An exposed β-strand poses two chemical problems for a binder. Its backbone needs hydrogen-bond partners, and the nonpolar side chains around it need cover from water. The universal stress protein UspA from Micrococcaceae offers such a site, flanked by helices and loops, to a 63-residue minibinder. All structures and binding effects described here are computed, not measured.

Target sequence: MENTPSTKIIVGVDGSPQSIEALRYAAPLSKALGHELQAFASWLPRIALEDYTPDWAPEADARTALDAAITQAFGENVPENLTREVVMGPAAPTLIDASKDAAMLIMGTRGRGGFKGLLLGSVSSSLAAHAHCPVLIHHGEKTEK

Starting binder, the first current lead: GYEKIEQITDRLWVAFDLDSKTFPYVVQLADPEYGPNGFYIIFMAKKLKDALRFAKVHKKLMQ

Computed backbone of the complex, before any changes:
Amino acid sequence: MENTPSTKIIVGVDGSPQSIEALRYAAPLSKALGHELQAFASWLPRIALEDYTPDWAPEADARTALDAAITQAFGENVPENLTREVVMGPAAPTLIDASKDAAMLIMGTRGRGGFKGLLLGSVSSSLAAHAHCPVLIHHGEKTEK
Amino acid sequence: GYEKIEQITDRLWVAFDLDSKTFPYVVQLADPEYGPNGFYIIFMAKKLKDALRFAKVHKKLMQ
Repeated sequence: MENTPSTKIIVGVDGSPQSIEALRYAAPLSKALGHELQAFASWLPRIALEDYTPDWAPEADARTALDAAITQAFGENVPENLTREVVMGPAAPTLIDASKDAAMLIMGTRGRGGFKGLLLGSVSSSLAAHAHCPVLIHHGEKTEK
Repeated sequence: GYEKIEQITDRLWVAFDLDSKTFPYVVQLADPEYGPNGFYIIFMAKKLKDALRFAKVHKKLMQ
């Protein structure tokens, strides 16, 4: 018998329409599965070889962008089980590390109208190879011509 | 390749990915734009029970 699984589902959010659609899908899924929902964004500081001297607020910008994506996804009806996380680092490594404590990762991708076959972005490809929990790839709604 | 394990709906099924080292259990969704047997993967897991649970919840959410 397995130990109790992690209590959260992580959705990677970069502000793209695909990530916003994935976040919308994740809300009823997290409720059906009885998990918390975490909207996850990453940010990169400007890194000099000698030192780091921030002359802008990249973490605050990432948090603002994440809040905007959540508002686009849910309007006033933000799920009560939603939490927010902004993490310093590249998206793939930070999501892989976070997957150690997640029941599932969810990533949005382009809809079927992009390329034929399974086509993953570089982050989704890394998660398919290295994640520590199941991975859901959310494909967008069909769009007519 | 893939070996189908369980059909969930006419377009949705759980399969075993014969080539995967990390996530051999996949949930696939039919997509005729990739040919008459076309599909894409929406979920990848290490355990069959996780793939089956997701597929059944996904079916209910899409109804």

I42E is predicted to leave the binder neither more nor less potent. Position 42 lies on the binder's pairing strand, and both residues hydrogen-bond to target I137 backbone to backbone, which may explain the tolerance. The pose shifts, and the substitution is not kept.

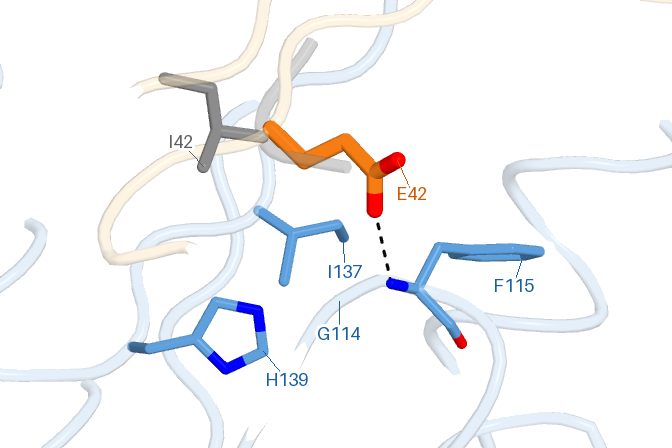
I42E beside target G114, F115, I137 and H139, with the old side chain gray, the new one orange and target residues blue. Throughout, dashed lines are the polar contacts of just the one model drawn; some don't hold up in repeat predictions, and the text doesn't count them.

For L18F+I41T, the computed result is improved binding. Binder loop position 18 makes no stable target contact with either residue. On the strand, T41 keeps the backbone hydrogen bond to target H139 but gives up isoleucine's contact with target L118. These contacts do not explain the gain. The design becomes the current lead.

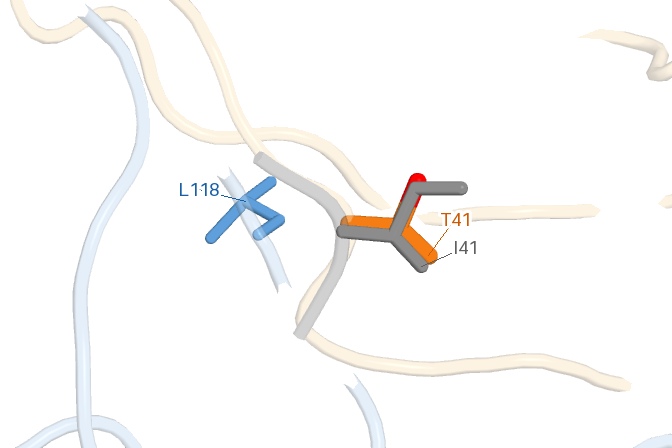
I41T beside target L118.

Modelled on the new lead, F43I looks like a large downgrade. In the lead, this strand phenylalanine rests against target M104, P134 and L136, whereas the variant cannot be placed reliably. A short, β-branched side chain probably cannot span the patch as the ring does.

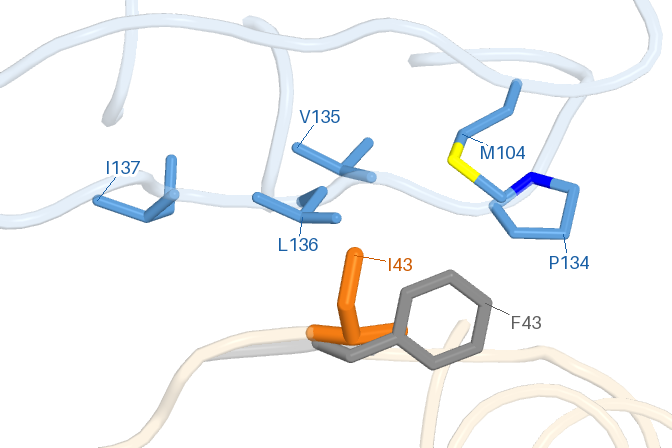
F43I laid onto the lead's pose, with target M104, P134, V135, L136 and I137.

R11K renders the binder about equally potent in the prediction. Neither cationic residue engages the target steadily from this loop. Binder T41 loses its hydrogen bond to target H139 at no evident cost, and the lead stands.

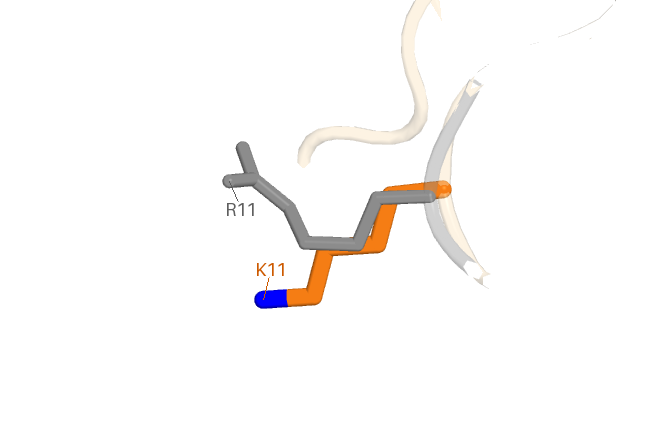
R11K, with no target residue close enough to draw.

The verdict on M44T is that predicted binding deteriorates sharply. Binder M44 pairs its backbone with target V135 and lays its side chain against target A128, V135 and I137. The variant has no dependable pose, plausibly because threonine is too short and polar to fill that space.

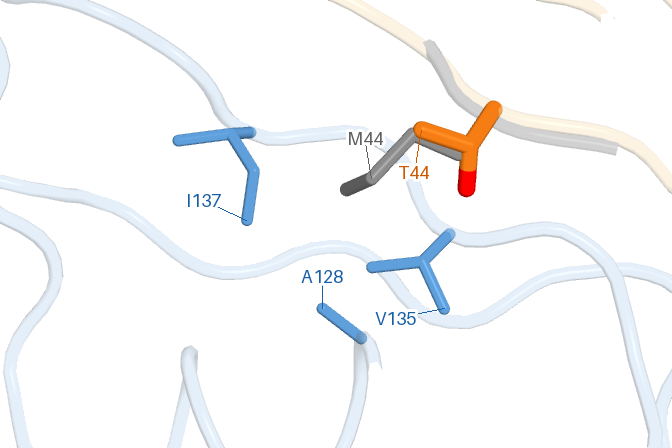
M44T laid onto the lead's pose, with target A128, V135 and I137.

By computation, T22F+F43V appears to be a major step down. Binder loop residue T22 touches target A129 and hydrogen-bonds to its backbone. The pair removes both that residue's hydroxyl and the ring at binder position 43, and no convincing complex emerges. Valine may share isoleucine's shortcoming, but the two effects cannot be separated.

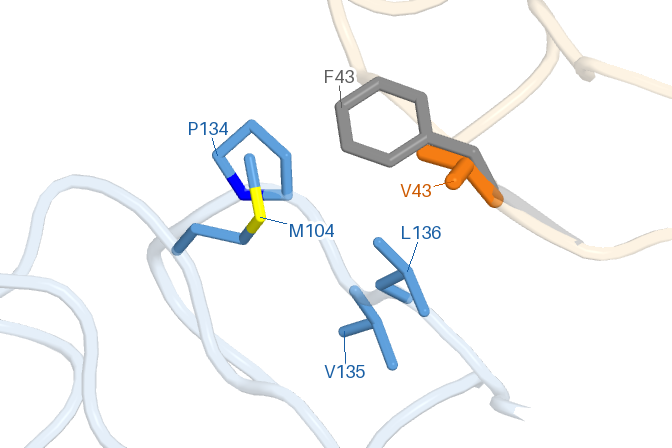
F43V laid onto the lead's pose, with target M104, P134, V135 and L136.

F23H+F54V leaves expected potency about where it was. Binder loop residue F23 nestles among target A128, A131, C133 and V135, while histidine instead hydrogen-bonds to the backbones of A128, A131 and C133. On the binder helix, F54 covers target L29 and L136, while valine only grazes target M104 and L136. New polar bonds may offset lost packing. Neither substitution is carried forward.

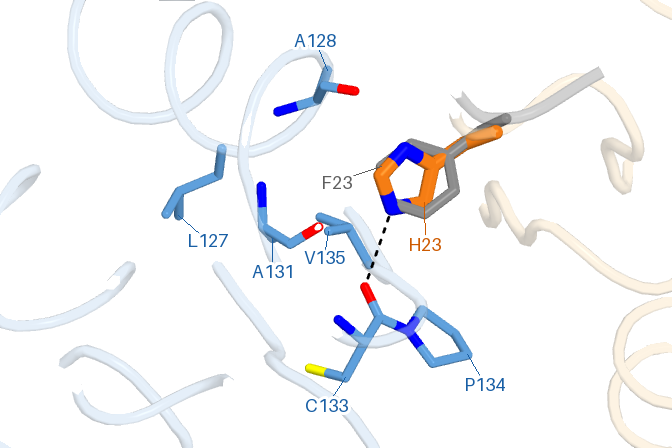
F23H among target L127, A128, A131, C133, P134 and V135.

With Y40F+D50G, modelled binding falls steeply. Binder strand residue Y40 lies against target H139, and binder helix residue D50 brushes target P134. The variant's placement is uncertain. Losing the tyrosine hydroxyl could matter, as could a glycine that loosens the helix.

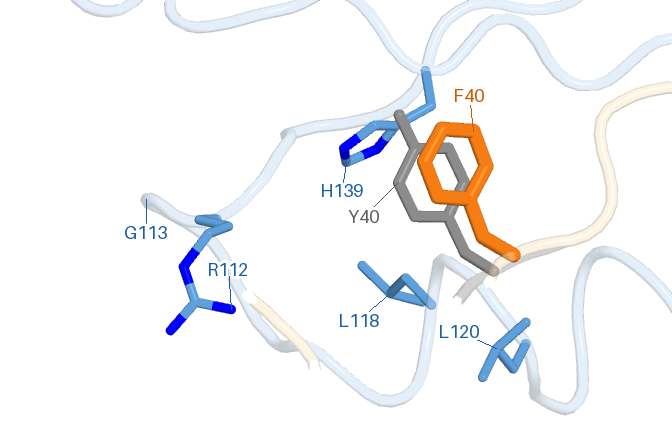
Y40F near target R112, G113, L118, L120 and H139.

In the model, D31E+F43L is a severe downgrade. Binder loop residue D31 forms a salt bridge with target R112, which the longer glutamate fails to keep despite its equal charge. Binder L43 reaches target M104, V135 and L136 but lacks the ring's contact with P134. Either loss may contribute.

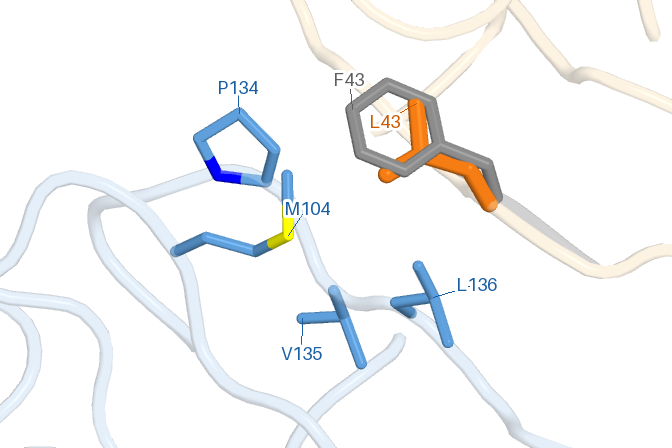
F43L against target M104, P134, V135 and L136.

F23V is predicted to render the binder far less potent. The loop gives up the ring that sits among target A128, A131, C133 and V135, and no trustworthy pose remains. Valine presumably offers neither phenylalanine's reach nor histidine's side-chain hydrogen bonds.

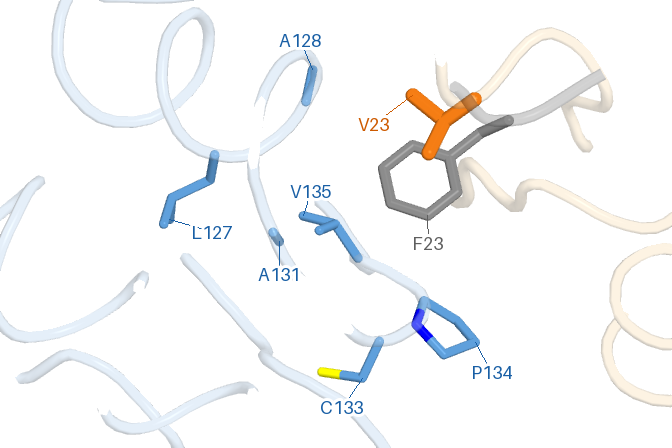
F23V near target L127, A128, A131, C133, P134 and V135.

The outcome for I42M is that computed binding improves. Methionine preserves the strand's backbone pairing with target I137, while binder T41 loses its hydrogen bond to target H139. No new contact accounts for the gain. I42M joins L18F+I41T in the current lead.

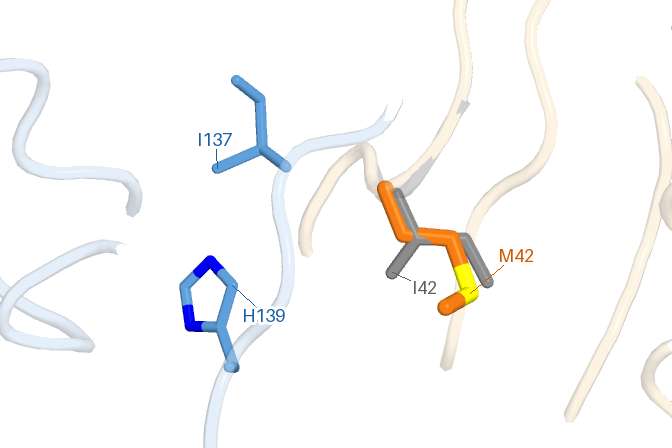
I42M beside target I137 and H139.

Evaluated computationally, M44Y+L61T looks like a large setback. In the lead, binder M44 fits against target A128, V135 and I137, and binder helix residue L61 meets target P28 and L29. The variant finds no well-defined position. Tyrosine may be too bulky, threonine too small and polar, or both.

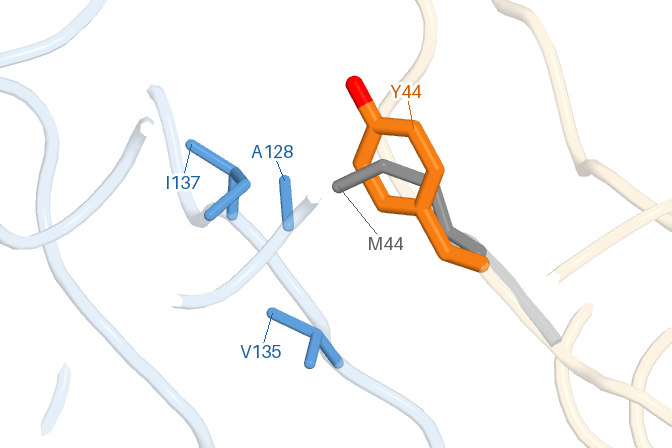
M44Y near target A128, V135 and I137.

T41I makes the binder no more and no less potent in the model. Threonine on the strand only skims target L118 and I137, and isoleucine restores packing against L118. This indifference suggests that L18F supplies the earlier gain, although binder position 42 has since changed. The lead keeps T41.

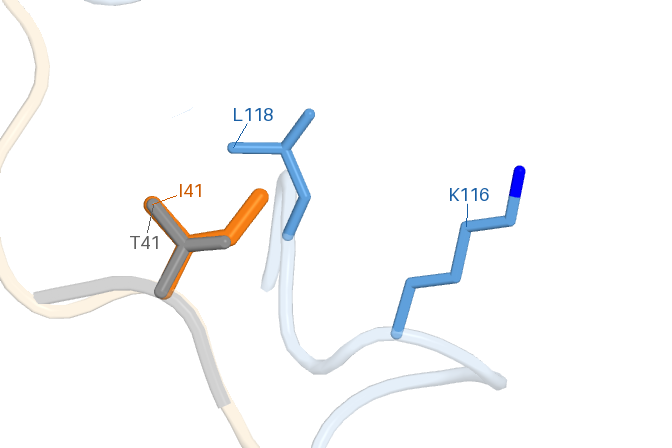
T41I beside target K116 and L118.

For F43L alone, predicted binding deteriorates. Leucine holds target M104 and L136 but releases P134, and binder F23 loses target C133 and V135. Hydrophobicity alone apparently cannot replace the ring's shape. The drop is smaller than with D31E+F43L, hinting that D31E carries its own cost, though the leads differ.

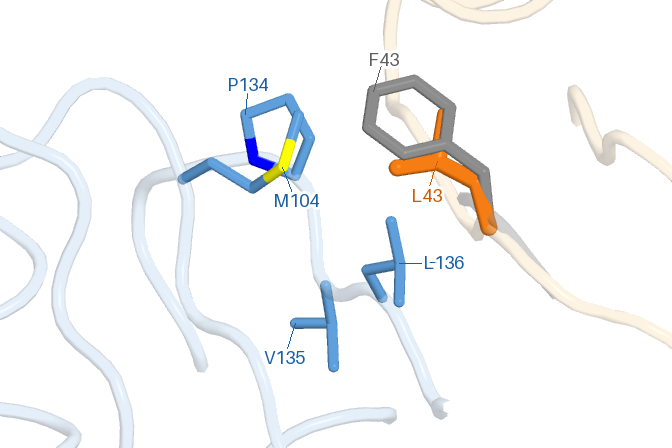
F43L beside target M104, P134, V135 and L136.

When modelled, L29V in the binder looks like an upgrade. This position lies on another binder strand and has no lasting target contact before or after. Binder M42, however, now presses against target Y25 and L136. Valine favors β structure and may help indirectly by adjusting the sheet. This design becomes the current lead.

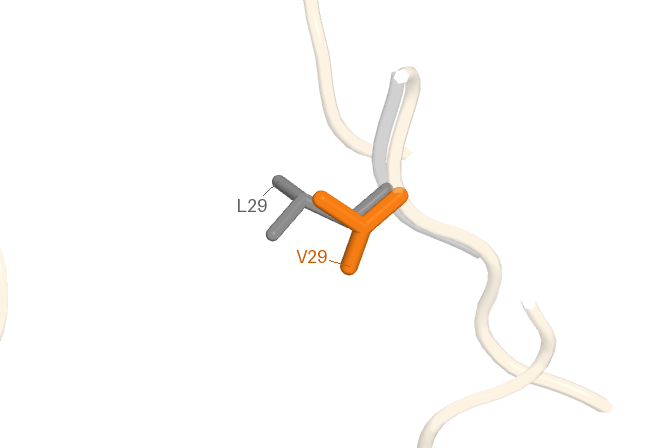
Binder L29V, with no target residue near enough to draw.

F43L+L61R is expected to render the binder much less potent. The strand loses its ring over target M104, P134 and L136, and the helix acquires a charge where leucine meets nonpolar target P28 and L29. No reliable pose results. F43L is already unfavorable alone, and arginine may add to the penalty.

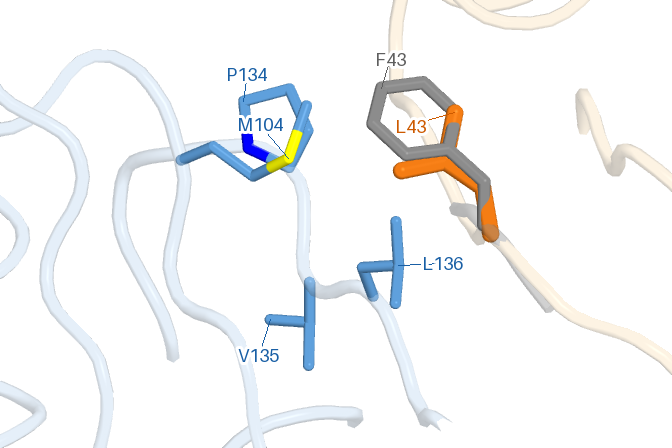
F43L near target M104, P134, V135 and L136.

The conclusion for E33Q+F54E is that computed binding weakens greatly. Binder loop residue E33 forms a salt bridge with target K142, which neutral glutamine cannot reproduce. Glutamate at binder position 54 brings charge to nonpolar target L29 and L136, probably a harsher change than the earlier valine. The complex is poorly defined, and neither substitution can be singled out.

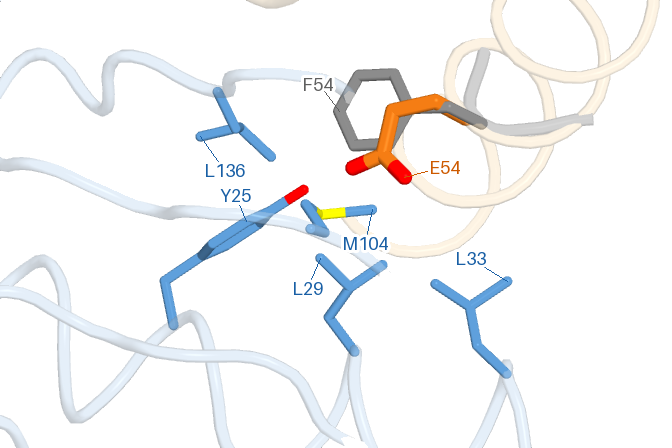
F54E laid onto the lead's pose, with target Y25, L29, L33, M104 and L136.

The best design overall carries L18F+L29V+I41T+I42M. It is predicted to bind far better than the start, and its interface is modelled with confidence.

Final sequence: GYEKIEQITDRLWVAFDFDSKTFPYVVQVADPEYGPNGFYTMFMAKKLKDALRFAKVHKKLMQ

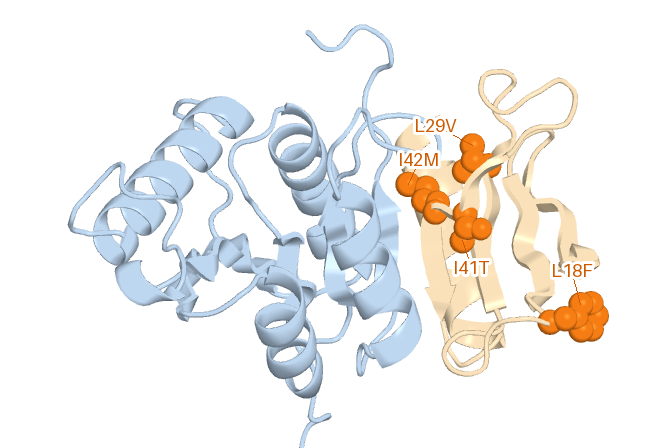
The final complex, with the target pale blue, the binder pale orange and side chains that differ from the start as orange spheres.

Against this target, the predictions favor a binder strand that pairs with target I137 and V135 through the backbones of positions 42 and 44. Its preferred side chains are methionine at 42, phenylalanine at 43 to span target M104, P134 and L136, and a long, flexible, nonpolar methionine at 44. Binder position 41 accepts threonine or isoleucine. Binder position 23 favors a ring, either phenylalanine or, at least alongside F54V, a hydrogen-bonding histidine.

Around this core, the favored design covers target P28, L29 and L33 with nonpolar binder helix residues F54, V57 and L61. Polar contacts join binder T22, E33 and H58 to target A129, K142 and Y25, respectively. Away from the interface, binder V29 and probably F18 help indirectly. The predictions disfavor aliphatic replacements at binder position 43, valine at 23 and threonine at 44. With less certainty, because the evidence comes from paired substitutions, they also argue against extra bulk at 44, charge at 54 or 61, and disturbing the loop salt bridges.